The target is a DUF222 domain-containing protein from Pseudoclavibacter, possibly a single domain of it: MSPDIVAARDALHIARLMRAEYLLGVNDAVLTIDDVIRSSRQPARSPLRRIQLRQLLMAQTGTGPKGADLTIERMFDLLELRRPPKRPTIAWLLDERAGGVRLRAFLDARTTSSEPPWPQWPYETTRGKSQ

The starting binder is an antibody Fv, numbered sequentially along each chain: VH: EVQLVQSGAEVKKPGASVKVSCKASGYKSTSGAFYWVRQAPGQGLEWIGEIYVISGYTNFNEKFKSRATLTVDTSTSTAYLELSSLRSEDTAVYYCARLLPFAYWGQGTLVTVSS VL: DIQMTQSPSSLSASVGDRVTITCKASQNIDEFLAWFQQKPGKAPKGLIYSEDNLFSGVPSRFSGSGSGTDFTLTISSLQPEDFATYYCQQDYGLPYTFGQGTKVEIK

This is the structural model for those sequences.
């Protein structure tokens, strides 16, 4: 087996192990999901960007599949997405072309409150104006 | 409560090896990485390396890579740093820590290398 | 290796003073900078990670700012327990590196 093929296979294995270790940290409340999202922006930890938002939410103790799916649906509603991605990842969340709106929507969708964190949150949305 | 408890102070001669232990307690999980950092007397902090608990994968500061070995015993939740071919300039307090953002540090282990 | 340069190396201040410590990276490290506090004979304690996020239990008088290459730790109103040595650390790239430290002393 050539050195290039062996190196690529080892890198994929390390990437999977890194994601698993961070998700376990969330499950044990040693890390928050925000810690994982932030860490994924470090070059050495870029493999974390392939974590699905569903996996990230479900790693939290007390969040099951239905709770995670409802949070993601709420995020899509806040973004007013008609054709949302089927399996949004941290990479999708952090896409700079979105100008940070996806990250803001995800943070809001994770609350139990129907009230925005500020009057025009995330911007001047229909939810903020329906009052 | 999360704690990192390190082994006691060591006195070594040049050319010897030392093995410092770091036992984690109060964790619900063994996931993540252990950092190793040292501080020579009156000096700043120097990163030695890290080890991921589940995989055993390591990253080293190249300065130490040829002399340092990192291991983890998952059954006891204990990380180990072994530093070989000791010199007087290796005299330092050796710390274990969890990888950021954990901010948990062991109490330190003084290693003195002298003739 | 990414070099981290702190200034000043030491400073004297009184309780209640506003204290500012700077840290400069030899290359862009984005926001991946942490601040630690160390008292004599003790292990370091985390204050701030990712440039401006406080570790749990750290008083709000500590704040971080900056990005890229120039970073600042501010203590808005110095307290008796804040006399210590402060270190910055980058975790953008390997090897992770620390600044030389800044000792904050009683005037």
């Amino acid at each position: 087996m050539s050195p290039d093929i062996v190196a690529a296979r080892d890198a994929l294995h390390i990437a999977r192990l890194m994601r698993a270790e961070y998700l376990l940290g969330v499950n044990d409340a040693v890390l928050t999901i925000d810690d994982v999202i932030r860490s994924s922006r470090q070059p050495a930890r870029s493999p974390l960007r392939r974590i699905q938002l569903r996996q990230l939410l479900m790693a939290q103790t007390g969040t099951g599949p239905k709770g995670a799916d409802l949070t993601i649906e709420r995020m899509f509603d806040l973004l007013e997405l008609r054709r949302p991605p089927k399996r949004p990842t941290i990479a999708w969340l952090l896409d700079e072309r979105a100008g940070g709106v996806r990250l803001r929507a995800f943070l809001d969708a994770r609350t139990t409150s129907s009230e925005p964190p500020w009057p025009q949150w995330p911007y001047e949305t229909t939810r903020g104006k329906s009052q | 409560e999360v704690q990192l408890v390190q082994s006691g102070a060591e006195v070594k001669k040049p050319g010897a090896s030392v093995k410092v232990s770091c036992k984690a307690s109060g964790y619900k999980s063994t996931s993540g990485a252990f950092y190793w950092v040292r501080q020579a007397p009156g000096q700043g902090l120097e990163w030695i390396g890290e080890i991921y608990v589940i995989s055993g994968y390591t990253n080293f500061n190249e300065k130490f890579k040829s002399r340092a070995t990192l291991t983890v015993d998952t059954s006891t939740s204990t990380a180990y740093l072994e530093l070989s071919s000791l010199r007087s300039e290796d005299t330092a307090v050796y710390y274990c820590a969890r990888l950021l953002p954990f901010a948990y540090w062991g109490q330190g282990t003084l290693v003195t290398v002298s003739s | 290796d990414i070099q981290m340069t702190q200034s000043p190396s030491s400073l004297s201040a009184s309780v209640g003073d506003r204290v500012t410590i700077t840290c400069k990276a030899s290359q862009n490290i984005d926001e991946f900078l942490a601040w630690f506090q160390q008292k004599p004979g003790k292990a370091p304690k985390g204050l701030i990670y990712s440039e401006d996020n406080l570790f749990s239990g750290v008083p709000s008088r500590f704040s971080g700012s900056g990005s890229g290459t120039d970073f600042t730790l501010t203590i808005s109103s110095l307290q008796p327990e804040d006399f210590a040595t402060y270190y910055c650390q980058q975790d953008y790239g390997l090897p992770y590196t620390f600044g030389q430290g800044t000792k904050v002393e009683i005037k």

The site is largely helical, running from target I14 to R41 and continuing into a loop at Q42 to R45. The heavy chain meets hydrophobic residues such as L17, L24 and L31 and the acidic E21 and D28, while the light chain faces R41 and the loop. All structures and outcomes here are computed, with effects on binding judged from models of the complex rather than measured.

## Light-chain Y92V

The light-chain substitution Y92V is predicted to be harmful. In the starting design, this CDR-L3 tyrosine rests against target P43, a favorable pairing of an aromatic ring with proline. Valine is short and branched and probably cannot supply that surface, although the mutant's placement is too uncertain to say what it touches. Y92 stays.

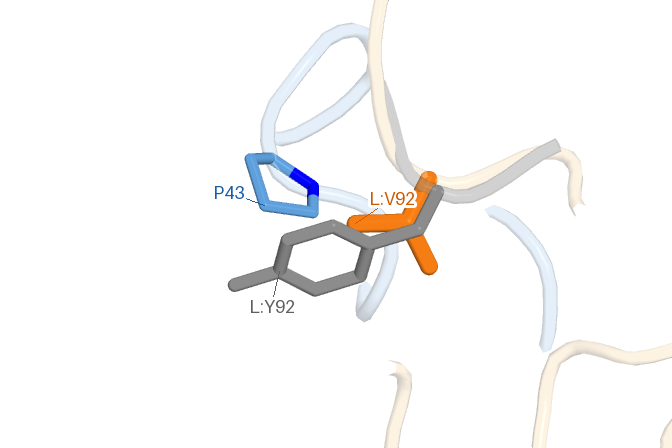
Light-chain Y92V is overlaid on the earlier design's pose beside target P43, with the old side chain in gray, the new one in orange and the target residue in blue. Here and below, any dashes link polar atoms that lie close in one sampled model; some don't hold up in repeat predictions, and the text doesn't count them.

## Heavy-chain Y52F

Heavy-chain Y52F ranks far higher than the starting design. The CDR-H2 tyrosine lay against target E21 alone, whereas phenylalanine also reaches M18, Y22 and R45. Elsewhere, light-chain E31 gains a salt bridge to target R38. Only a hydroxyl has been removed, which suggests that a plain aromatic ring settles better among these side chains. This mutant becomes the best design so far.

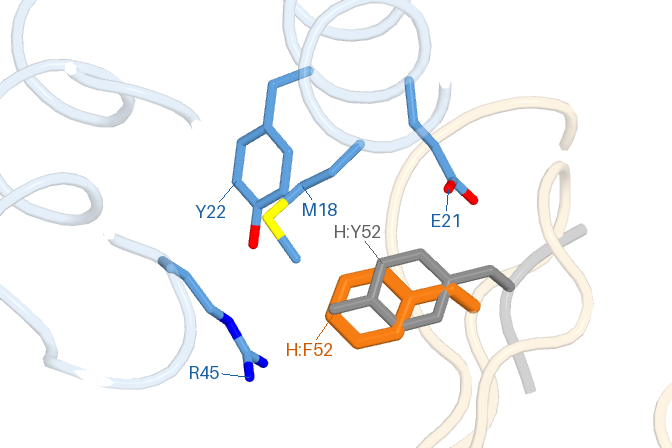
Heavy-chain Y52F is shown with target M18, E21, Y22 and R45.

## Heavy-chain I54S + light-chain F32S

Combining heavy-chain I54S with light-chain F32S is predicted to diminish binding sharply. The CDR-H2 isoleucine touched target L17 and E21, with a backbone hydrogen bond to the latter, and the CDR-L1 phenylalanine lay against target R38, R41 and Q42. With serines in their place, the Fv cannot be positioned reliably. Lost nonpolar surface is a plausible cause, but the two effects cannot be separated. Neither substitution is kept.

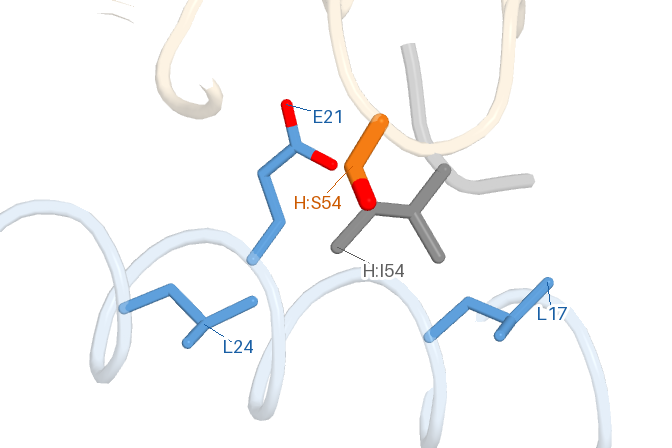
Heavy-chain I54S is shown with target L17, E21 and L24.

## Heavy-chain S31R + light-chain D91E

The mutant carrying heavy-chain S31R + light-chain D91E scores below the best design so far. In CDR-H1, arginine gives up the serine's contacts with target E21 and L24 for a salt bridge to D28. In CDR-L3, the longer glutamate keeps the backbone hydrogen bond to target Q42 but loses the aspartate's side-chain bond. Heavy-chain Y57 gains contact with target M18, while heavy-chain L100 loses D35. The new charge pair apparently does not repay the losses, and both substitutions are dropped.

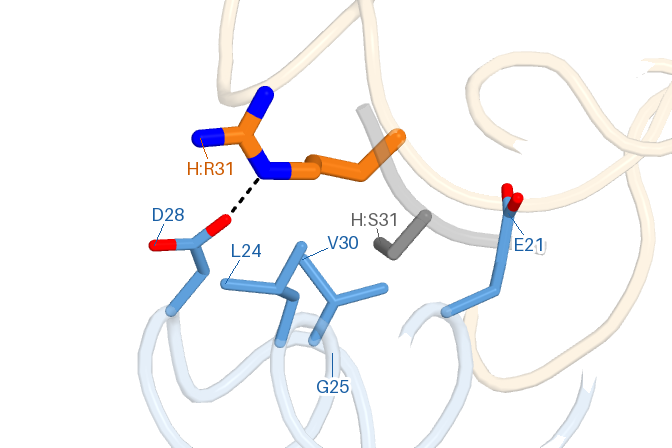
Heavy-chain S31R is shown with target E21, L24, G25, D28 and V30.

## Heavy-chain A33L + L100M

Heavy-chain A33L + L100M is expected to help. The CDR-H1 alanine had no consistent contact, but leucine extends to target Y22. In CDR-H3, methionine retains the contact with target L31 and exchanges D35 for Y22. Both hydrophobic side chains thus meet the same tyrosine and may fill space around its ring, though neither can be credited alone. The pair joins Y52F in the best design so far.

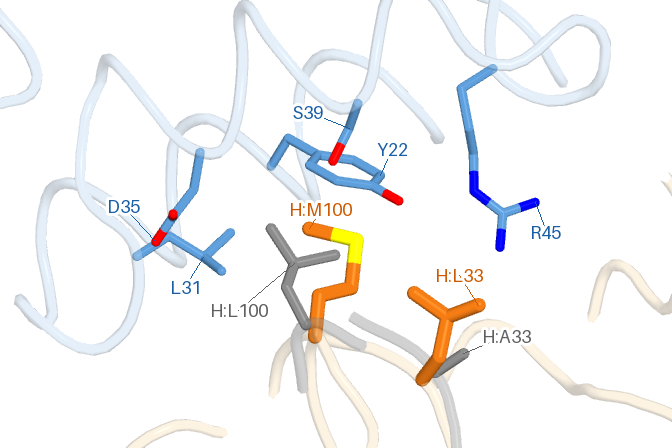
Heavy-chain A33L + L100M is shown with target Y22, L31, D35, S39 and R45.

## Light-chain F32Q

On its own, light-chain F32Q is predicted to be very harmful. The ring's contacts with target R38, R41 and Q42 give way to a hydrogen bond with the R38 backbone. CDR-H1 also shifts its contacts: heavy-chain K28 and T30 engage target D28 in place of heavy-chain S29, and heavy-chain S31 loses target E21. An aromatic face suits the long side chains and flat, charged tips of arginines, and an amide seems a poor replacement. F32 is retained.

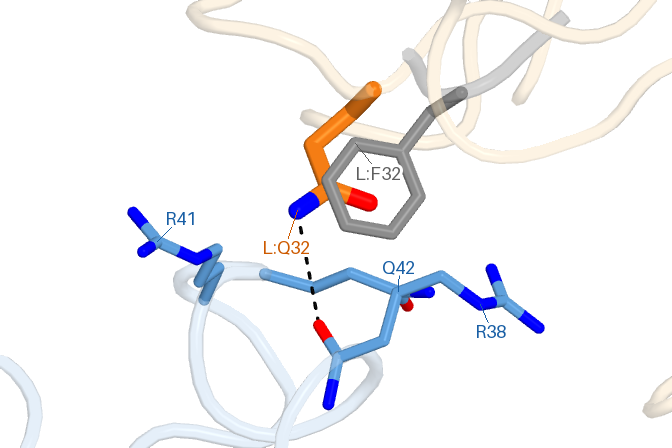
Light-chain F32Q is shown with target R38, R41 and Q42.

## Heavy-chain M100E + P101S

Heavy-chain M100E + P101S is predicted to be harmless but brings no gain. Like methionine, glutamate lies against target Y22 and L31, and it adds hydrogen bonds to Y22 and S39. Neither proline nor serine at the next CDR-H3 position contacts the target consistently. The new bonds may merely offset the cost of withdrawing a carboxylate from water. The best design so far is unchanged.

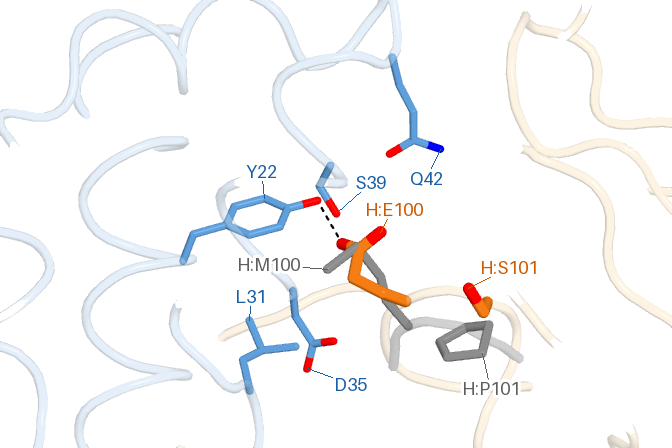
Heavy-chain M100E + P101S is shown with target Y22, L31, D35, S39 and Q42.

## Heavy-chain I54R + light-chain F32D

With heavy-chain I54R + light-chain F32D, the design ranks far lower. Isoleucine contacted target E21, and phenylalanine contacted R38, R41 and Q42, so each new charge is opposite to a neighboring one on the target. Even so, the model finds no dependable arrangement for the complex. Given F32Q, losing the ring could be enough to explain this, leaving the effect of I54R unknown. Both are discarded.

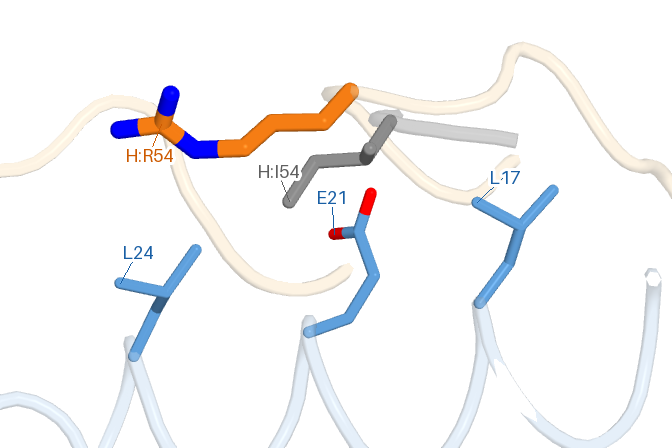
Heavy-chain I54R is shown with target L17, E21 and L24.

## Light-chain E31D + Y96W

Light-chain E31D + Y96W is predicted to boost binding. The shorter CDR-L1 acid preserves the salt bridge to target R41. In CDR-L3, tryptophan gives up the tyrosine's hydrogen bond to target R45 and only grazes Q42 and R45. The changed residues' own contacts do not explain the gain, although a new salt bridge between light-chain D91 and target R38 may contribute. Both substitutions are carried forward in the best design so far.

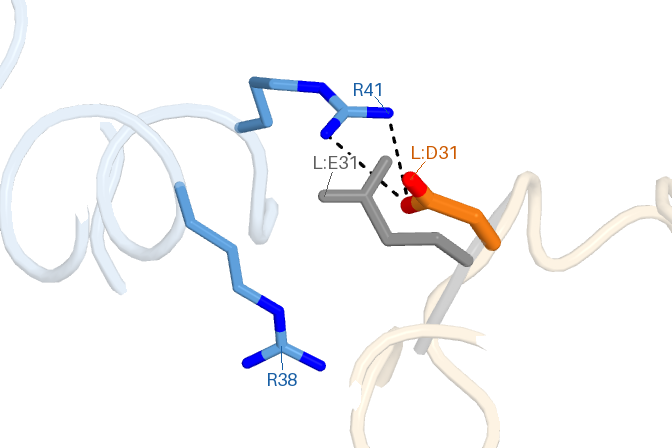
Light-chain E31D is shown with target R38 and R41.

## Heavy-chain S31K + F52Y

Heavy-chain S31K + F52Y is expected to hurt. Lysine keeps the serine's contact with target L24 but loses E21 and a hydrogen bond to the G25 backbone. The restored tyrosine still touches target M18, E21 and Y22, and now hydrogen-bonds to R45 instead of lying against it. Heavy-chain L33 regains contact with target Y22. The outcome agrees with the earlier preference for phenylalanine, but lysine may share the blame. Neither is adopted.

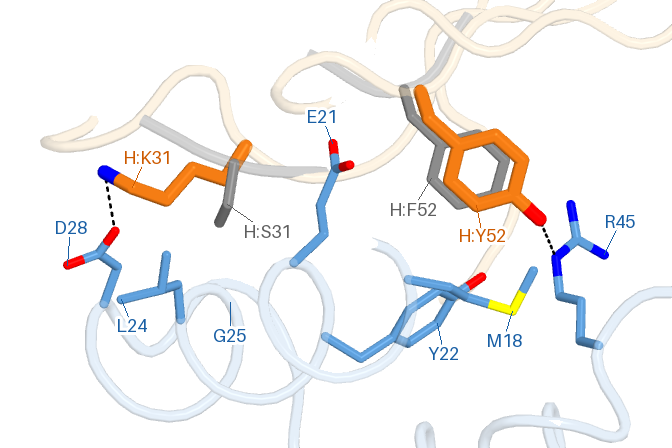
Heavy-chain S31K + F52Y is shown with target M18, E21, Y22, L24, G25, D28 and R45.

## Heavy-chain F52L

The single substitution heavy-chain F52L scores below the best design so far. Leucine maintains contact with target M18 and E21 but no longer reaches Y22 or R45. Hydrophobicity alone therefore seems insufficient, and the breadth of the ring probably lets it meet the tyrosine and arginine as well. F52 remains.

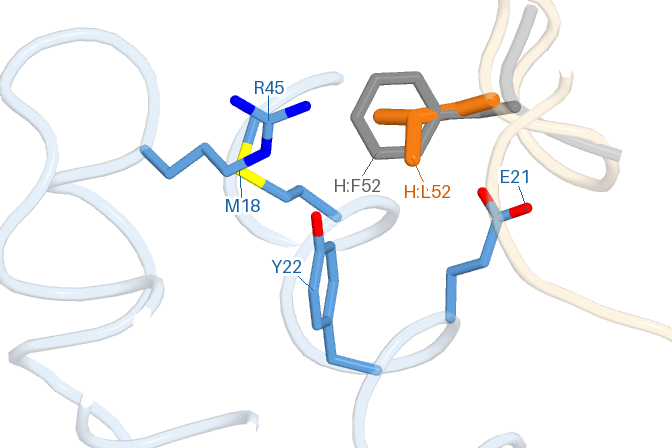
Heavy-chain F52L is shown with target M18, E21, Y22 and R45.

## Light-chain D31Y

Light-chain D31Y is predicted to diminish binding. Tyrosine lies against target R38 and R41 and hydrogen-bonds to R41, but the aspartate's salt bridge is gone. Beside these arginines, a negative charge appears to be worth more at this position than added contact surface. The aspartate is kept.

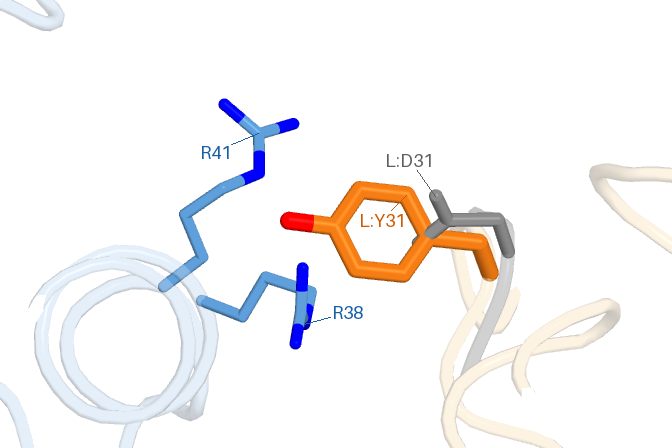
Light-chain D31Y is shown with target R38 and R41.

## Heavy-chain S31F + V53K

Heavy-chain S31F + V53K ranks about level with the best design so far. Phenylalanine spreads over target E21, Y22, G25 and L31, giving up the serine's L24 contact and its hydrogen bond to G25. In CDR-H2, lysine bonds to target E21 through the backbone just as valine did, forming no salt bridge. Heavy-chain T30 gains a hydrogen bond to target D28, while heavy-chain F52 loses M18. Gains and losses may cancel, and the pair is not taken up.

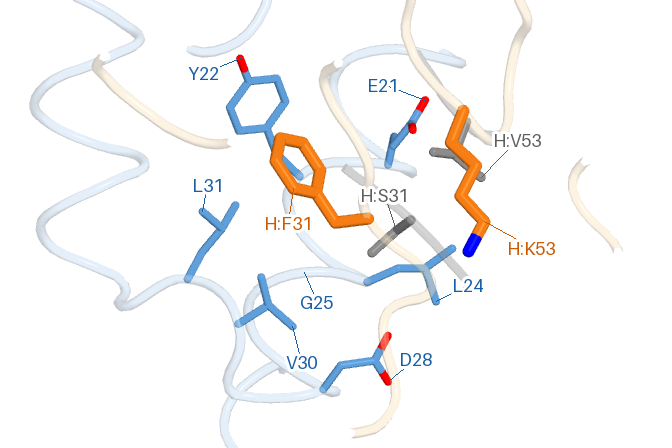
Heavy-chain S31F + V53K is shown with target E21, Y22, L24, G25, D28, V30 and L31.

## Heavy-chain I54Y + L99I

Heavy-chain I54Y + L99I is expected to make little difference. Tyrosine preserves the isoleucine's contacts with target E21 and L24, including the backbone hydrogen bond, and also touches A20. In CDR-H3, isoleucine reaches target V30, where leucine had no lasting contact. These positions seem to accommodate other bulky side chains without profiting from the extra surface, so I54 and L99 stay.

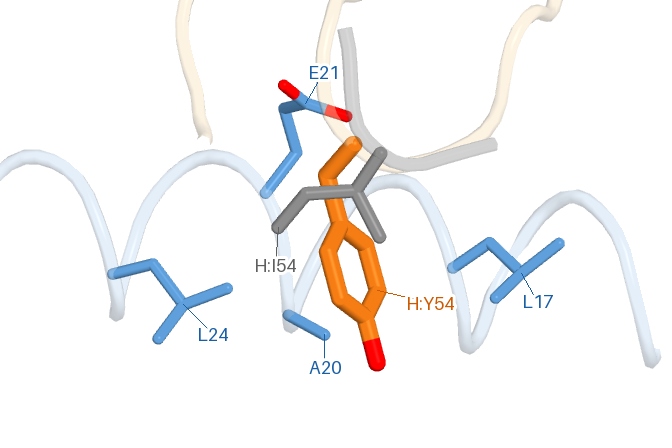
Heavy-chain I54Y is shown with target L17, A20, E21 and L24.

## Light-chain D31N + F32G

Light-chain D31N + F32G scores far below the best design so far. Neutral asparagine only brushes target R41, where aspartate formed a salt bridge, and glycine sustains none of the ring's contacts with R38, R41 and Q42. Target R38 also loses its bonds to light-chain S50 and D91. New interactions between light-chain Y49 and target R38, and between heavy-chain S31 and target D28, evidently do not compensate. Both substitutions remove features that the single mutants suggest are important, and neither is kept.

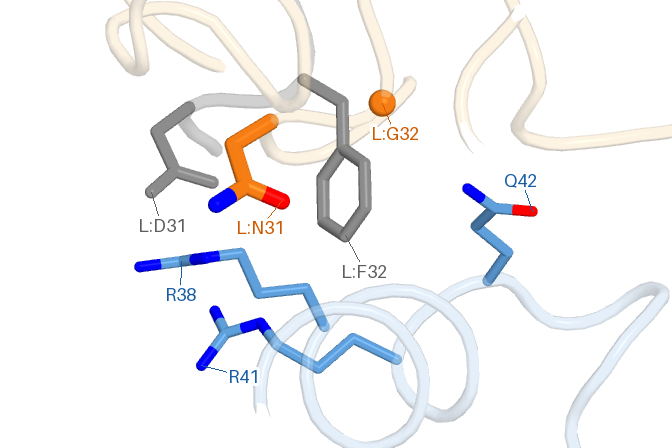
Light-chain D31N + F32G is shown with target R38, R41 and Q42.

## The resulting design and its interface

The best design overall carries heavy-chain A33L + Y52F + L100M and light-chain E31D + Y96W: VH: EVQLVQSGAEVKKPGASVKVSCKASGYKSTSGLFYWVRQAPGQGLEWIGEIFVISGYTNFNEKFKSRATLTVDTSTSTAYLELSSLRSEDTAVYYCARLMPFAYWGQGTLVTVSS VL: DIQMTQSPSSLSASVGDRVTITCKASQNIDDFLAWFQQKPGKAPKGLIYSEDNLFSGVPSRFSGSGSGTDFTLTISSLQPEDFATYYCQQDYGLPWTFGQGTKVEIK

It ranks far higher than the starting design, and its interface is predicted with confidence.

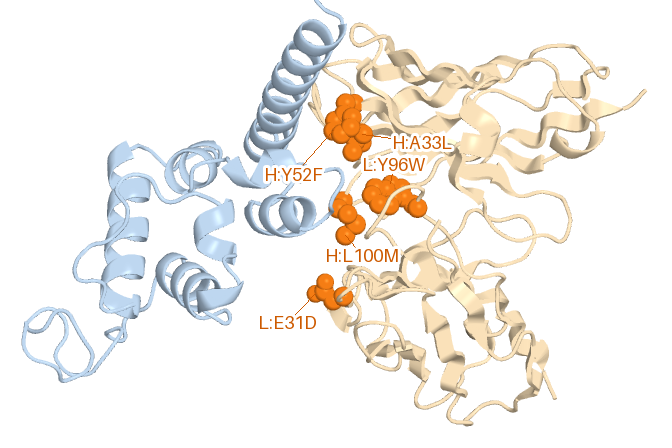
The whole final complex is shown with the target in pale blue, the binder in pale orange and the side chains that differ from the start as orange spheres.

Against this target, the predictions favor well-placed aromatic rings: phenylalanine at heavy-chain 52 among target M18, E21, Y22 and R45, phenylalanine at light-chain 32 against R38, R41 and Q42, and tyrosine at light-chain 92 on P43. They also favor an acid at light-chain 31, which in the final model joins light-chain D30 and D91 in pairing with target R41 and R38. Target E21 is held by backbone hydrogen bonds from CDR-H1 and CDR-H2, so the shape of these loops is probably worth preserving. Leucine and methionine at heavy-chain 33 and 100 are predicted to be helpful as a pair, although their contacts with target Y22 are not consistent in the final model.

The predictions argue against small or polar replacements for light-chain F32, valine at light-chain 92, tyrosine or leucine at heavy-chain 52, and loss of the charge at light-chain 31. Long basic residues at heavy-chain 31 are also doubtful, though they appear only alongside other substitutions. Additional contacts are not expected to help by themselves, least of all when they displace one of these rings or the salt bridge to target R41.